# Substitutions in an antibody Fv against an Anopheles lipid-recognition protein

The target is an MD-2-related lipid-recognition domain-containing protein from Anopheles.

Target sequence: MLPNYSVSSYSAENTFNCTLRSSEEIEGPLKYTATIQRCEMDLSKCEFFNTIETDALCELFSDPTFTARFLNSVSPPLTCPTKPGDYVFLNNKWDLSAVVRLPGSAYRWNIVTTVDQIATGRTVFCSEMMARIVVLRKKSNRIKH

Starting Fv, numbered sequentially along each chain: VH: QVQLQESGPGLVAPSQSLSITCTVSGFSLINKLVNWVRQPPGKGLEWLGMISLLGSTFYNSALKSRLSISKDNSKSQVFLKMNSLHTDDTARYYCARSESQSLGYWGQGTTLTVSS VL: DIVLTQSPASLSASVGETVTITCRASGNVGKYFAWYQQKQGKSPQLLVYYASNLADGVPSRFSGSGSGTQYSLKINSLQPEDFGSYYCQHSKNNLYTFGGGTKLEIK

The predicted pose of the binder on its target:
Amino acid sequence: MLPNYSVSSYSAENTFNCTLRSSEEIEGPLKYTATIQRCEMDLSKCEFFNTIETDALCELFSDPTFTARFLNSVSPPLTCPTKPGDYVFLNNKWDLSAVVRLPGSAYRWNIVTTVDQIATGRTVFCSEMMARIVVLRKKSNRIKH
Amino acid sequence: QVQLQESGPGLVAPSQSLSITCTVSGFSLINKLVNWVRQPPGKGLEWLGMISLLGSTFYNSALKSRLSISKDNSKSQVFLKMNSLHTDDTARYYCARSESQSLGYWGQGTTLTVSS
Amino acid sequence: DIVLTQSPASLSASVGETVTITCRASGNVGKYFAWYQQKQGKSPQLLVYYASNLADGVPSRFSGSGSGTQYSLKINSLQPEDFGSYYCQHSKNNLYTFGGGTKLEIK
């Protein structure tokens, strides 16, 4: 049985809007897992690329480097335990390049994220996101940044 | 096997600086947080600080003006620097890995003596 | 800063007895609470994490309880290997603080 989290929207340009809803208190400690697949542009073939995982998610909720980079708009703040309620992200920045380098603008990337309670093994959050990495100007004439 | 091992100078004069290295194996510093804890002879445990997997540092407020924690992920090393040493800083110094917001793995510790 | 007041400072008990060590926090630390055992000359070892979860390999005669500001470690049916020092610890907001310790001596 999955918990009552929901994600309502996504926006481009390294920002997103969503509401995460929890009908129950979610006790820590929590494990974060992101499974990354590399897909052809037409999505005809996807294959495993990498997994990012940590059992320190509750610690990260209180880490100012992490919250500034990934949880910079959420209200109320995410904590452990996570109290029931709506957690609203408005123009939140989320840039996986701070953690992993995804090479190649010729691909689409499928990222499945789960959060599990370590003590029980129960999945309390699951999402799937499809992203494309745009390479700005290769070099020489103009460097955008 | 998860292991943490401290190495330091052993003996340092007052007013000098301490540098202790924690070398870790069996895990990556990009996935785990590492803490420093000390124990003066015959006394209790005192937490000094922690470095997170993204490099944020957290310090014991009473000591933070003298502490600096850093790491080198590629070398699997965490560093403790403490300035302006006093004889009261004589202690066994441990590094320990956070495990579910607790200290689940500890090194053997290294003794620092601060003496003229 | 949240301080931990651990009591008693020392405790003497016989094999087979049940003992309780207590720790009071000066502010609400929720479930961000742990207990450690340290035998003389050794590194500390985690006993209880997240207030009540036993660490791997810890005998079931140990149990942790509490929330908010009041916490206890209970040791049922003391064994000779249980003597040593015990420390409580909170980790709220990634700031760790230890209690003063309890020395447990077996008669």

Every structure and effect described here is predicted, and none comes from measurement.

## 1. Heavy-chain K32Y

In CDR-H1, heavy-chain K32 forms a salt bridge with target D55. With tyrosine in its place, predicted binding is weaker, and the starting design remains the incumbent. The tyrosine only grazes target D55, so the likely cost is a lost charge pair that the neutral ring does little to replace.

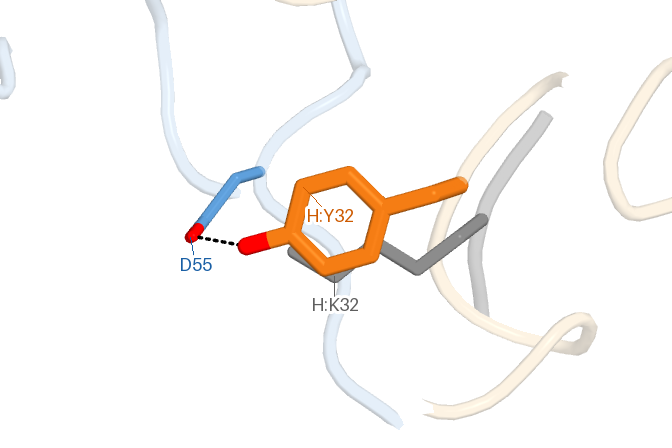
Heavy-chain K32Y beside target D55, with the old side chain in gray, the new one in orange and the target in blue. Throughout, dashed lines are the polar contacts of just the one model drawn; the discussion ignores those that don't recur across predictions.

## 2. Heavy-chain N31H

This variant puts histidine at neighboring heavy-chain N31, which makes a backbone hydrogen bond to target T54. The modelled interaction is essentially unchanged, and the incumbent stays. The hydrogen bond survives, and light-chain K31 now rests against target E27. A bond made through the backbone probably depends little on which of these side chains is present.

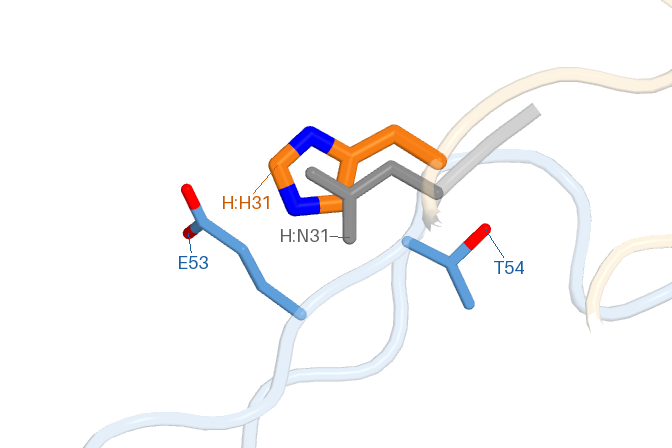
Heavy-chain N31H with target E53 and T54.

## 3. Heavy-chain L53V

Heavy-chain L53, in CDR-H2, lies against target L60. Shortening it to valine is computed to be unfavorable, so leucine stays. Valine still reaches target L60, and light-chain K31 gains contact with target E27, so the contacts alone do not explain the result. The smaller side chain may fill this hydrophobic spot less snugly.

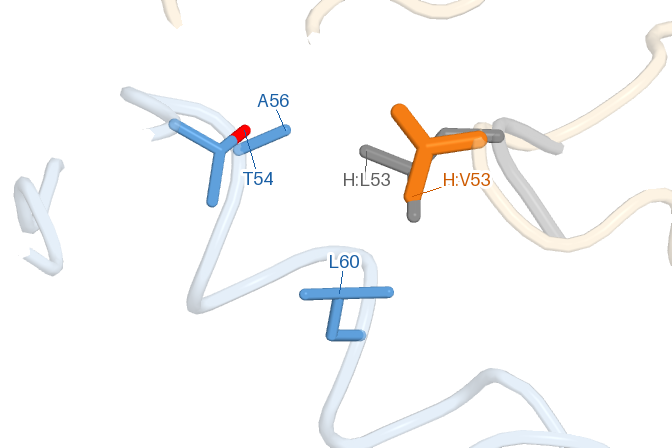
Heavy-chain L53V with target T54, A56 and L60.

## 4. Light-chain Y50K

Lysine replaces light-chain Y50, a CDR-L2 residue that lies across target E27, G28 and P29 and hydrogen-bonds to the backbone of that glycine. Predicted binding is much weaker, and the variant is dropped. The complex can no longer be modelled reliably. Although lysine could in principle pair with target E27, a thin, flexible chain is probably a poor replacement for a broad ring covering this loop.

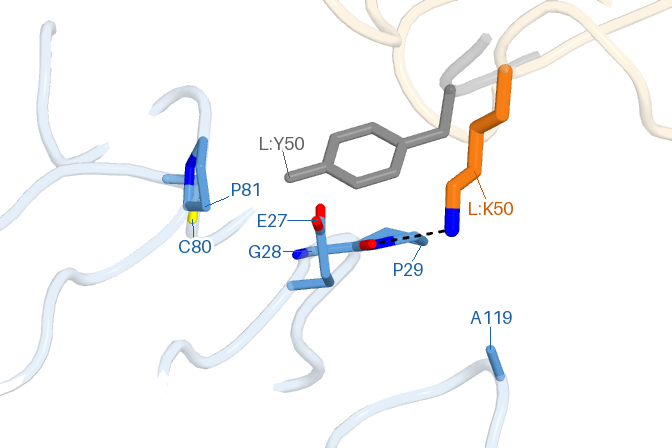
Light-chain Y50K with target E27, G28, P29, C80, P81 and A119.

## 5. Light-chain N53W

Also in CDR-L2, light-chain N53 makes only glancing contact with target A119. Substituting tryptophan has a roughly neutral predicted effect and is not carried forward. The large ring does settle against target P29 and A119, but added contact need not bring a benefit. The cost of holding a bulky side chain in place may offset the gain.

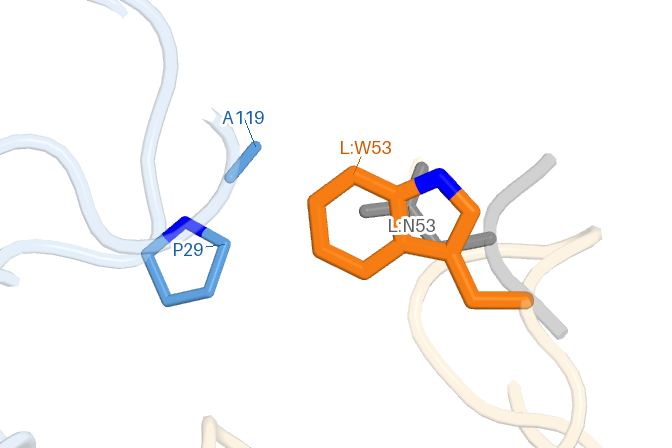
Light-chain N53W with target P29 and A119.

## 6. Light-chain K31A

Light-chain K31, in CDR-L1, just brushes target E27. When it is trimmed to alanine, the modelled interaction gets weaker, and the incumbent keeps its lysine. No dependable binding geometry emerges for the variant. One possible reason is that lysine attracts the acidic target residue even without a close salt bridge, since charges act over a distance.

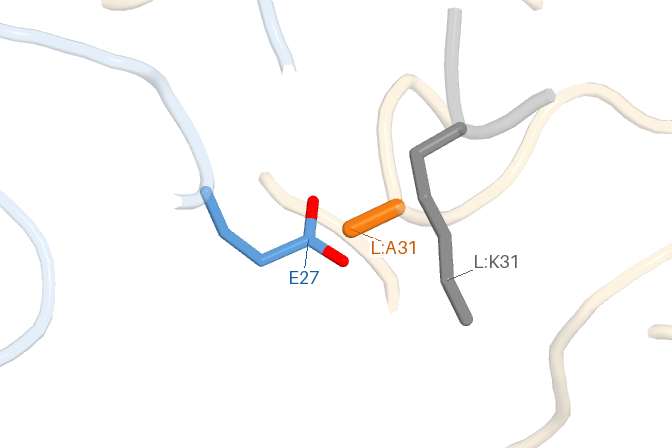
Light-chain K31A near target E27.

## 7. Light-chain N93Y

In CDR-L3, light-chain N93 has marginal contact with target S62. Tyrosine here is strongly disfavored by the calculation and is set aside. The antibody's placement becomes uncertain, and the faint original contact does not account for so large an effect. The ring might crowd the interface or disturb the shape of its own loop.

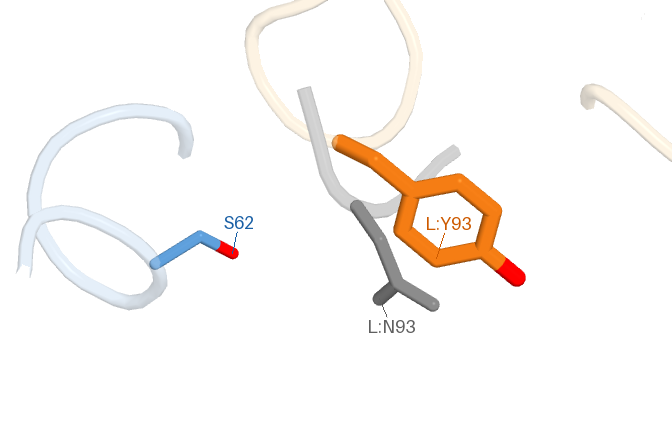
Light-chain N93Y near target S62.

## 8. Heavy-chain S100K

Heavy-chain S100, in CDR-H3, sits against target P29. The predicted effect of lysine at this position is strongly negative, so serine stays. The model gives no trustworthy arrangement from which to read new contacts. Plausibly, a long, charged side chain does not fit where serine does, even with acidic target residues in the area.

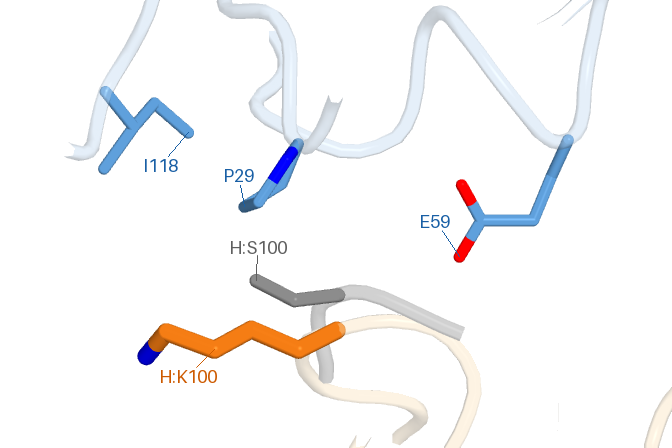
Heavy-chain S100K with target P29, E59 and I118.

## 9. Heavy-chain E99Q

Heavy-chain E99, also in CDR-H3, holds its negative charge close to that of target D55. Changing it to glutamine makes predicted binding stronger, and this variant becomes the incumbent. Glutamine only skims target D55, while heavy-chain F58 loses its close packing with target P64. The gain therefore seems to come from relieving repulsion: glutamine keeps nearly the same size and shape as glutamate but carries no charge.

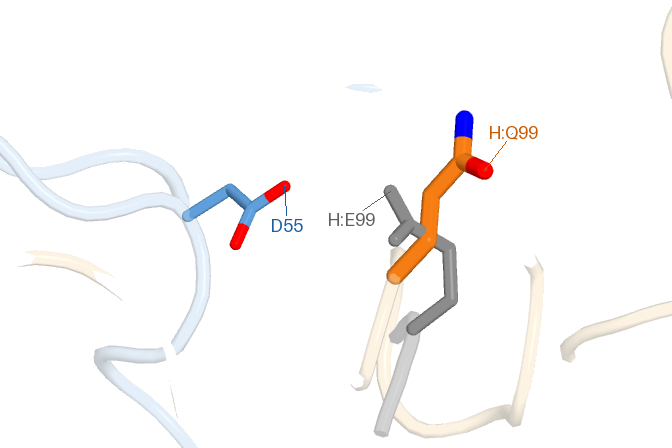
Heavy-chain E99Q beside target D55.

## 10. Light-chain Y50L

In the new incumbent, light-chain Y50 covers target E27, G28 and P29, with hydrogen bonds to target E27 and the backbone of target G28. Leucine in its place is computed to be unfavorable and is not kept. It retains only the contact with target P29. Elsewhere, light-chain Y49 loses its packing with that proline, as does heavy-chain Q101 with target C58. Together with the lysine variant, this suggests that the site suits tyrosine's combination of a flat ring and a hydrogen-bonding hydroxyl.

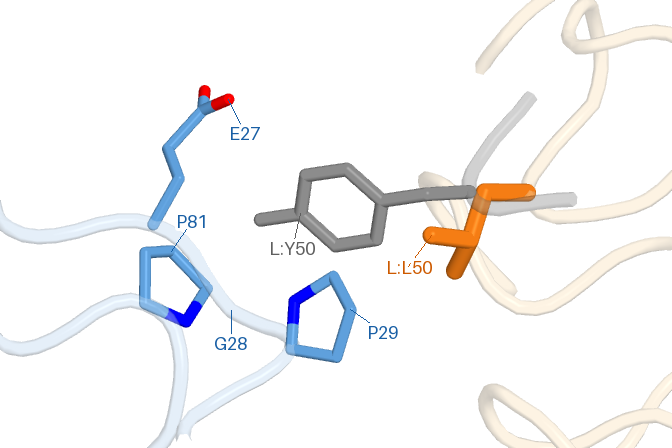
Light-chain Y50L with target E27, G28, P29 and P81.

## 11. Heavy-chain F58V

Valine replaces heavy-chain F58, a CDR-H2 residue now in only light contact with target S62, D63 and P64. The modelled interaction gets much weaker, and the incumbent stands. The variant cannot be placed on the target with confidence. Such light contacts do not explain the loss, though the ring may help support the surrounding binding surface.

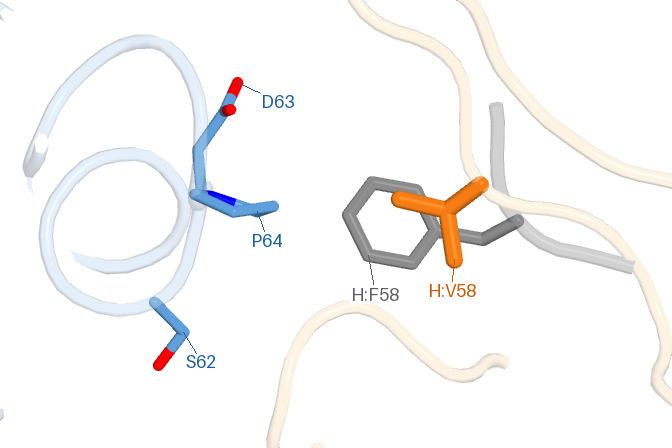
Heavy-chain F58V with target S62, D63 and P64.

## 12. Heavy-chain F58L

The same heavy-chain F58, at the fringe of target S62, D63 and P64, is changed to leucine. The substitution is computed to be highly unfavorable and is discarded. Again, no reliable complex emerges. Leucine is hydrophobic and larger than valine, so hydrophobicity alone appears insufficient, and the ring's shape or reach may matter.

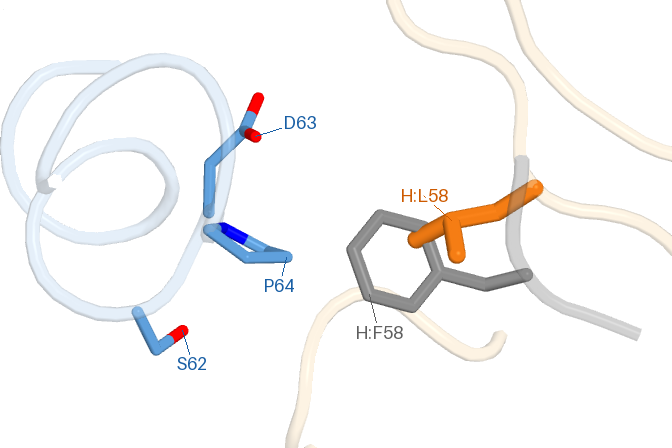
Heavy-chain F58L with target S62, D63 and P64.

## 13. Heavy-chain K32R

Arginine replaces heavy-chain K32, the salt-bridge partner of target D55. The calculation favors this substitution, which joins heavy-chain E99Q in a new incumbent. Arginine forms salt bridges with both target E53 and D55 and also lies against the aspartate. Other contacts appear too: heavy-chain L54 meets target A98, heavy-chain S100 makes a backbone hydrogen bond to target D55, and heavy-chain Q101 meets target P29.

Unlike tyrosine, arginine preserves the positive charge, and its broad guanidinium group can span two carboxylates. That probably seats the neighboring loops more closely as well.

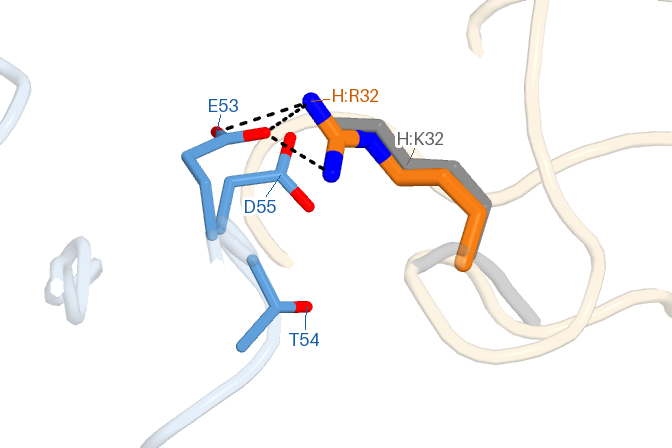
Heavy-chain K32R with target E53, T54 and D55.

## 14. Light-chain N94V

Light-chain N94, in CDR-L3, rests against target E59 and hydrogen-bonds to its backbone. With valine here, predicted binding is weaker than the incumbent's, so asparagine stays. Valine preserves the packing, but its side chain cannot make the hydrogen bond. A new bond from light-chain Y96 to target E59 apparently does not make up the difference.

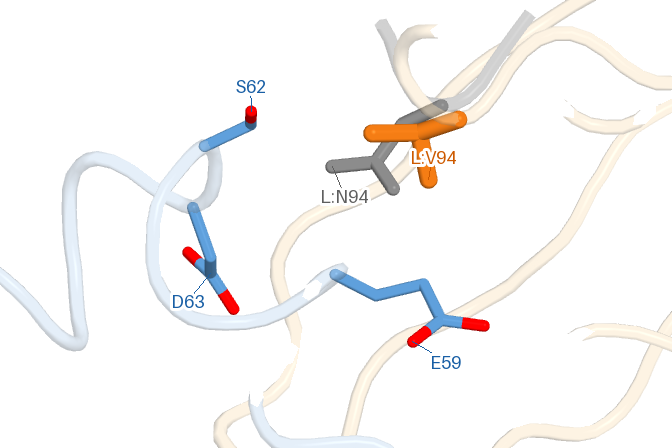
Light-chain N94V with target E59, S62 and D63.

## 15. Heavy-chain F58T

Heavy-chain F58 still only brushes target S62, D63 and P64, and this variant makes it threonine. The predicted effect is negative, leaving the incumbent in place. Threonine has no persistent contact with the target. In addition, heavy-chain L33 loses its packing with target A56 and E59, and heavy-chain S56 loses its hydrogen bond to target T65. These losses fit the idea that phenylalanine helps position other binding residues.

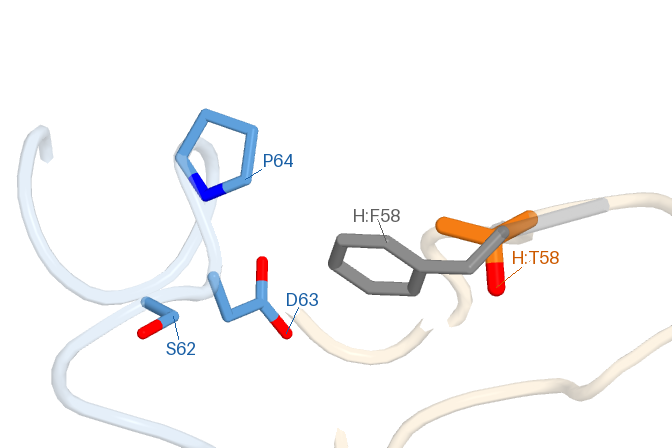
Heavy-chain F58T with target S62, D63 and P64.

## 16. Light-chain N94T

Threonine replaces light-chain N94, which touches target E59 and bonds to its backbone. This variant is disfavored by the calculation and is not retained. The packing remains, but the hydrogen bond is gone. Threonine is polar, yet its hydroxyl sits closer to the main chain than asparagine's amide and probably cannot reach the same partner.

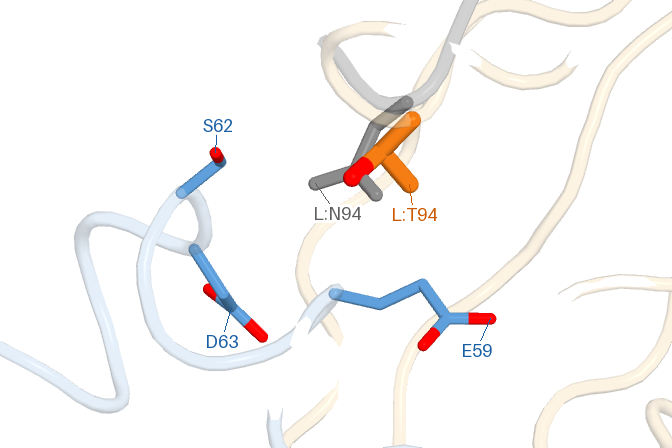
Light-chain N94T with target E59, S62 and D63.

## 17. Light-chain N94H

Here light-chain N94, with its packing and hydrogen bond at target E59, becomes histidine. The modelled interaction gets weaker, and the incumbent holds. Histidine contacts target E59 and D63 and hydrogen-bonds to target S62, while light-chain Y96 gains a bond to target E59. However, asparagine's bond to the target backbone disappears. Packing is also lost between heavy-chain L33 and target E59, and between heavy-chain Q101 and target P29 and C58. All three replacements for this asparagine lack its backbone bond, making that the likeliest shared cause.

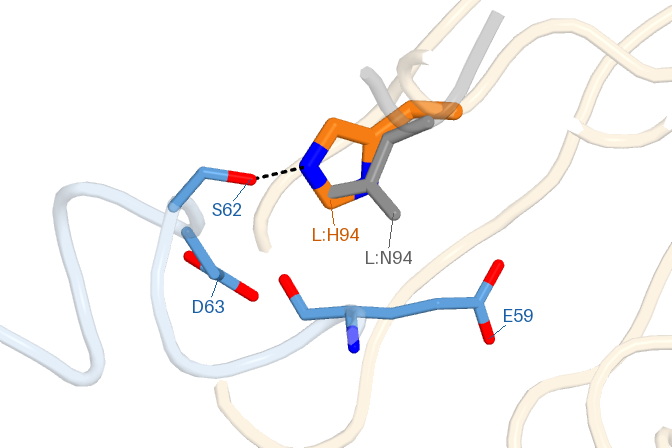
Light-chain N94H with target E59, S62 and D63.

## The resulting design

The best design is variant 13, which carries heavy-chain E99Q and K32R with an unchanged light chain. Its predicted binding is much stronger than that of the starting Fv, although confidence in the modelled interface is moderate.

Final sequence: VH: QVQLQESGPGLVAPSQSLSITCTVSGFSLINRLVNWVRQPPGKGLEWLGMISLLGSTFYNSALKSRLSISKDNSKSQVFLKMNSLHTDDTARYYCARSQSQSLGYWGQGTTLTVSS VL: DIVLTQSPASLSASVGETVTITCRASGNVGKYFAWYQQKQGKSPQLLVYYASNLADGVPSRFSGSGSGTQYSLKINSLQPEDFGSYYCQHSKNNLYTFGGGTKLEIK

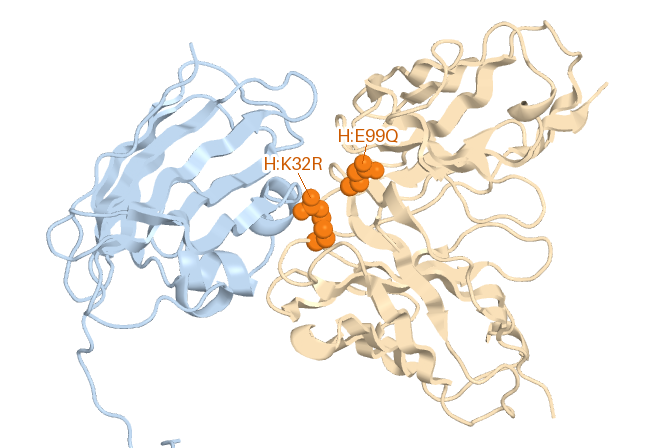
The whole final complex, with the target in pale blue, the antibody in pale orange and the side chains of heavy-chain K32R and E99Q as orange spheres.

## What this target wants from a binder

The predictions favor matching the charge of the acidic patch at target E53 and D55. Arginine at heavy-chain position 32 engages both residues, and neutral glutamine at heavy-chain position 99 avoids a close like charge. Positive charge must be well placed, however. The calculation favors keeping light-chain K31 near target E27, but strongly disfavors lysine in place of light-chain Y50 or the small heavy-chain S100.

Two light-chain side chains bond to the target's backbone, and both are preferred over every replacement tried. Light-chain Y50 supplies a ring and hydroxyl for the target loop from E27 to P29, while light-chain N94 supplies an amide for target E59.

In CDR-H2, the predictions favor leucine over valine at heavy-chain position 53, against target L60, and phenylalanine at heavy-chain position 58. The modelled interface also includes heavy-chain L54 against target T65, F66 and A98, heavy-chain S52 and S56 bonded to target D63, heavy-chain L33 and Q101 against target E59, and light-chain Y32 at target C80. Those residues are not varied here, so their best side chains remain unknown.

The calculations argue against treating lightly contacting residues as free to change: shrinking heavy-chain F58 or enlarging light-chain N93 can be very costly. Nor do they reward new contacts for their own sake, as light-chain N53W and N94H show. They favor conservative substitutions that improve charge pairing while preserving the aromatic rings and the hydrogen bonds to the target's backbone.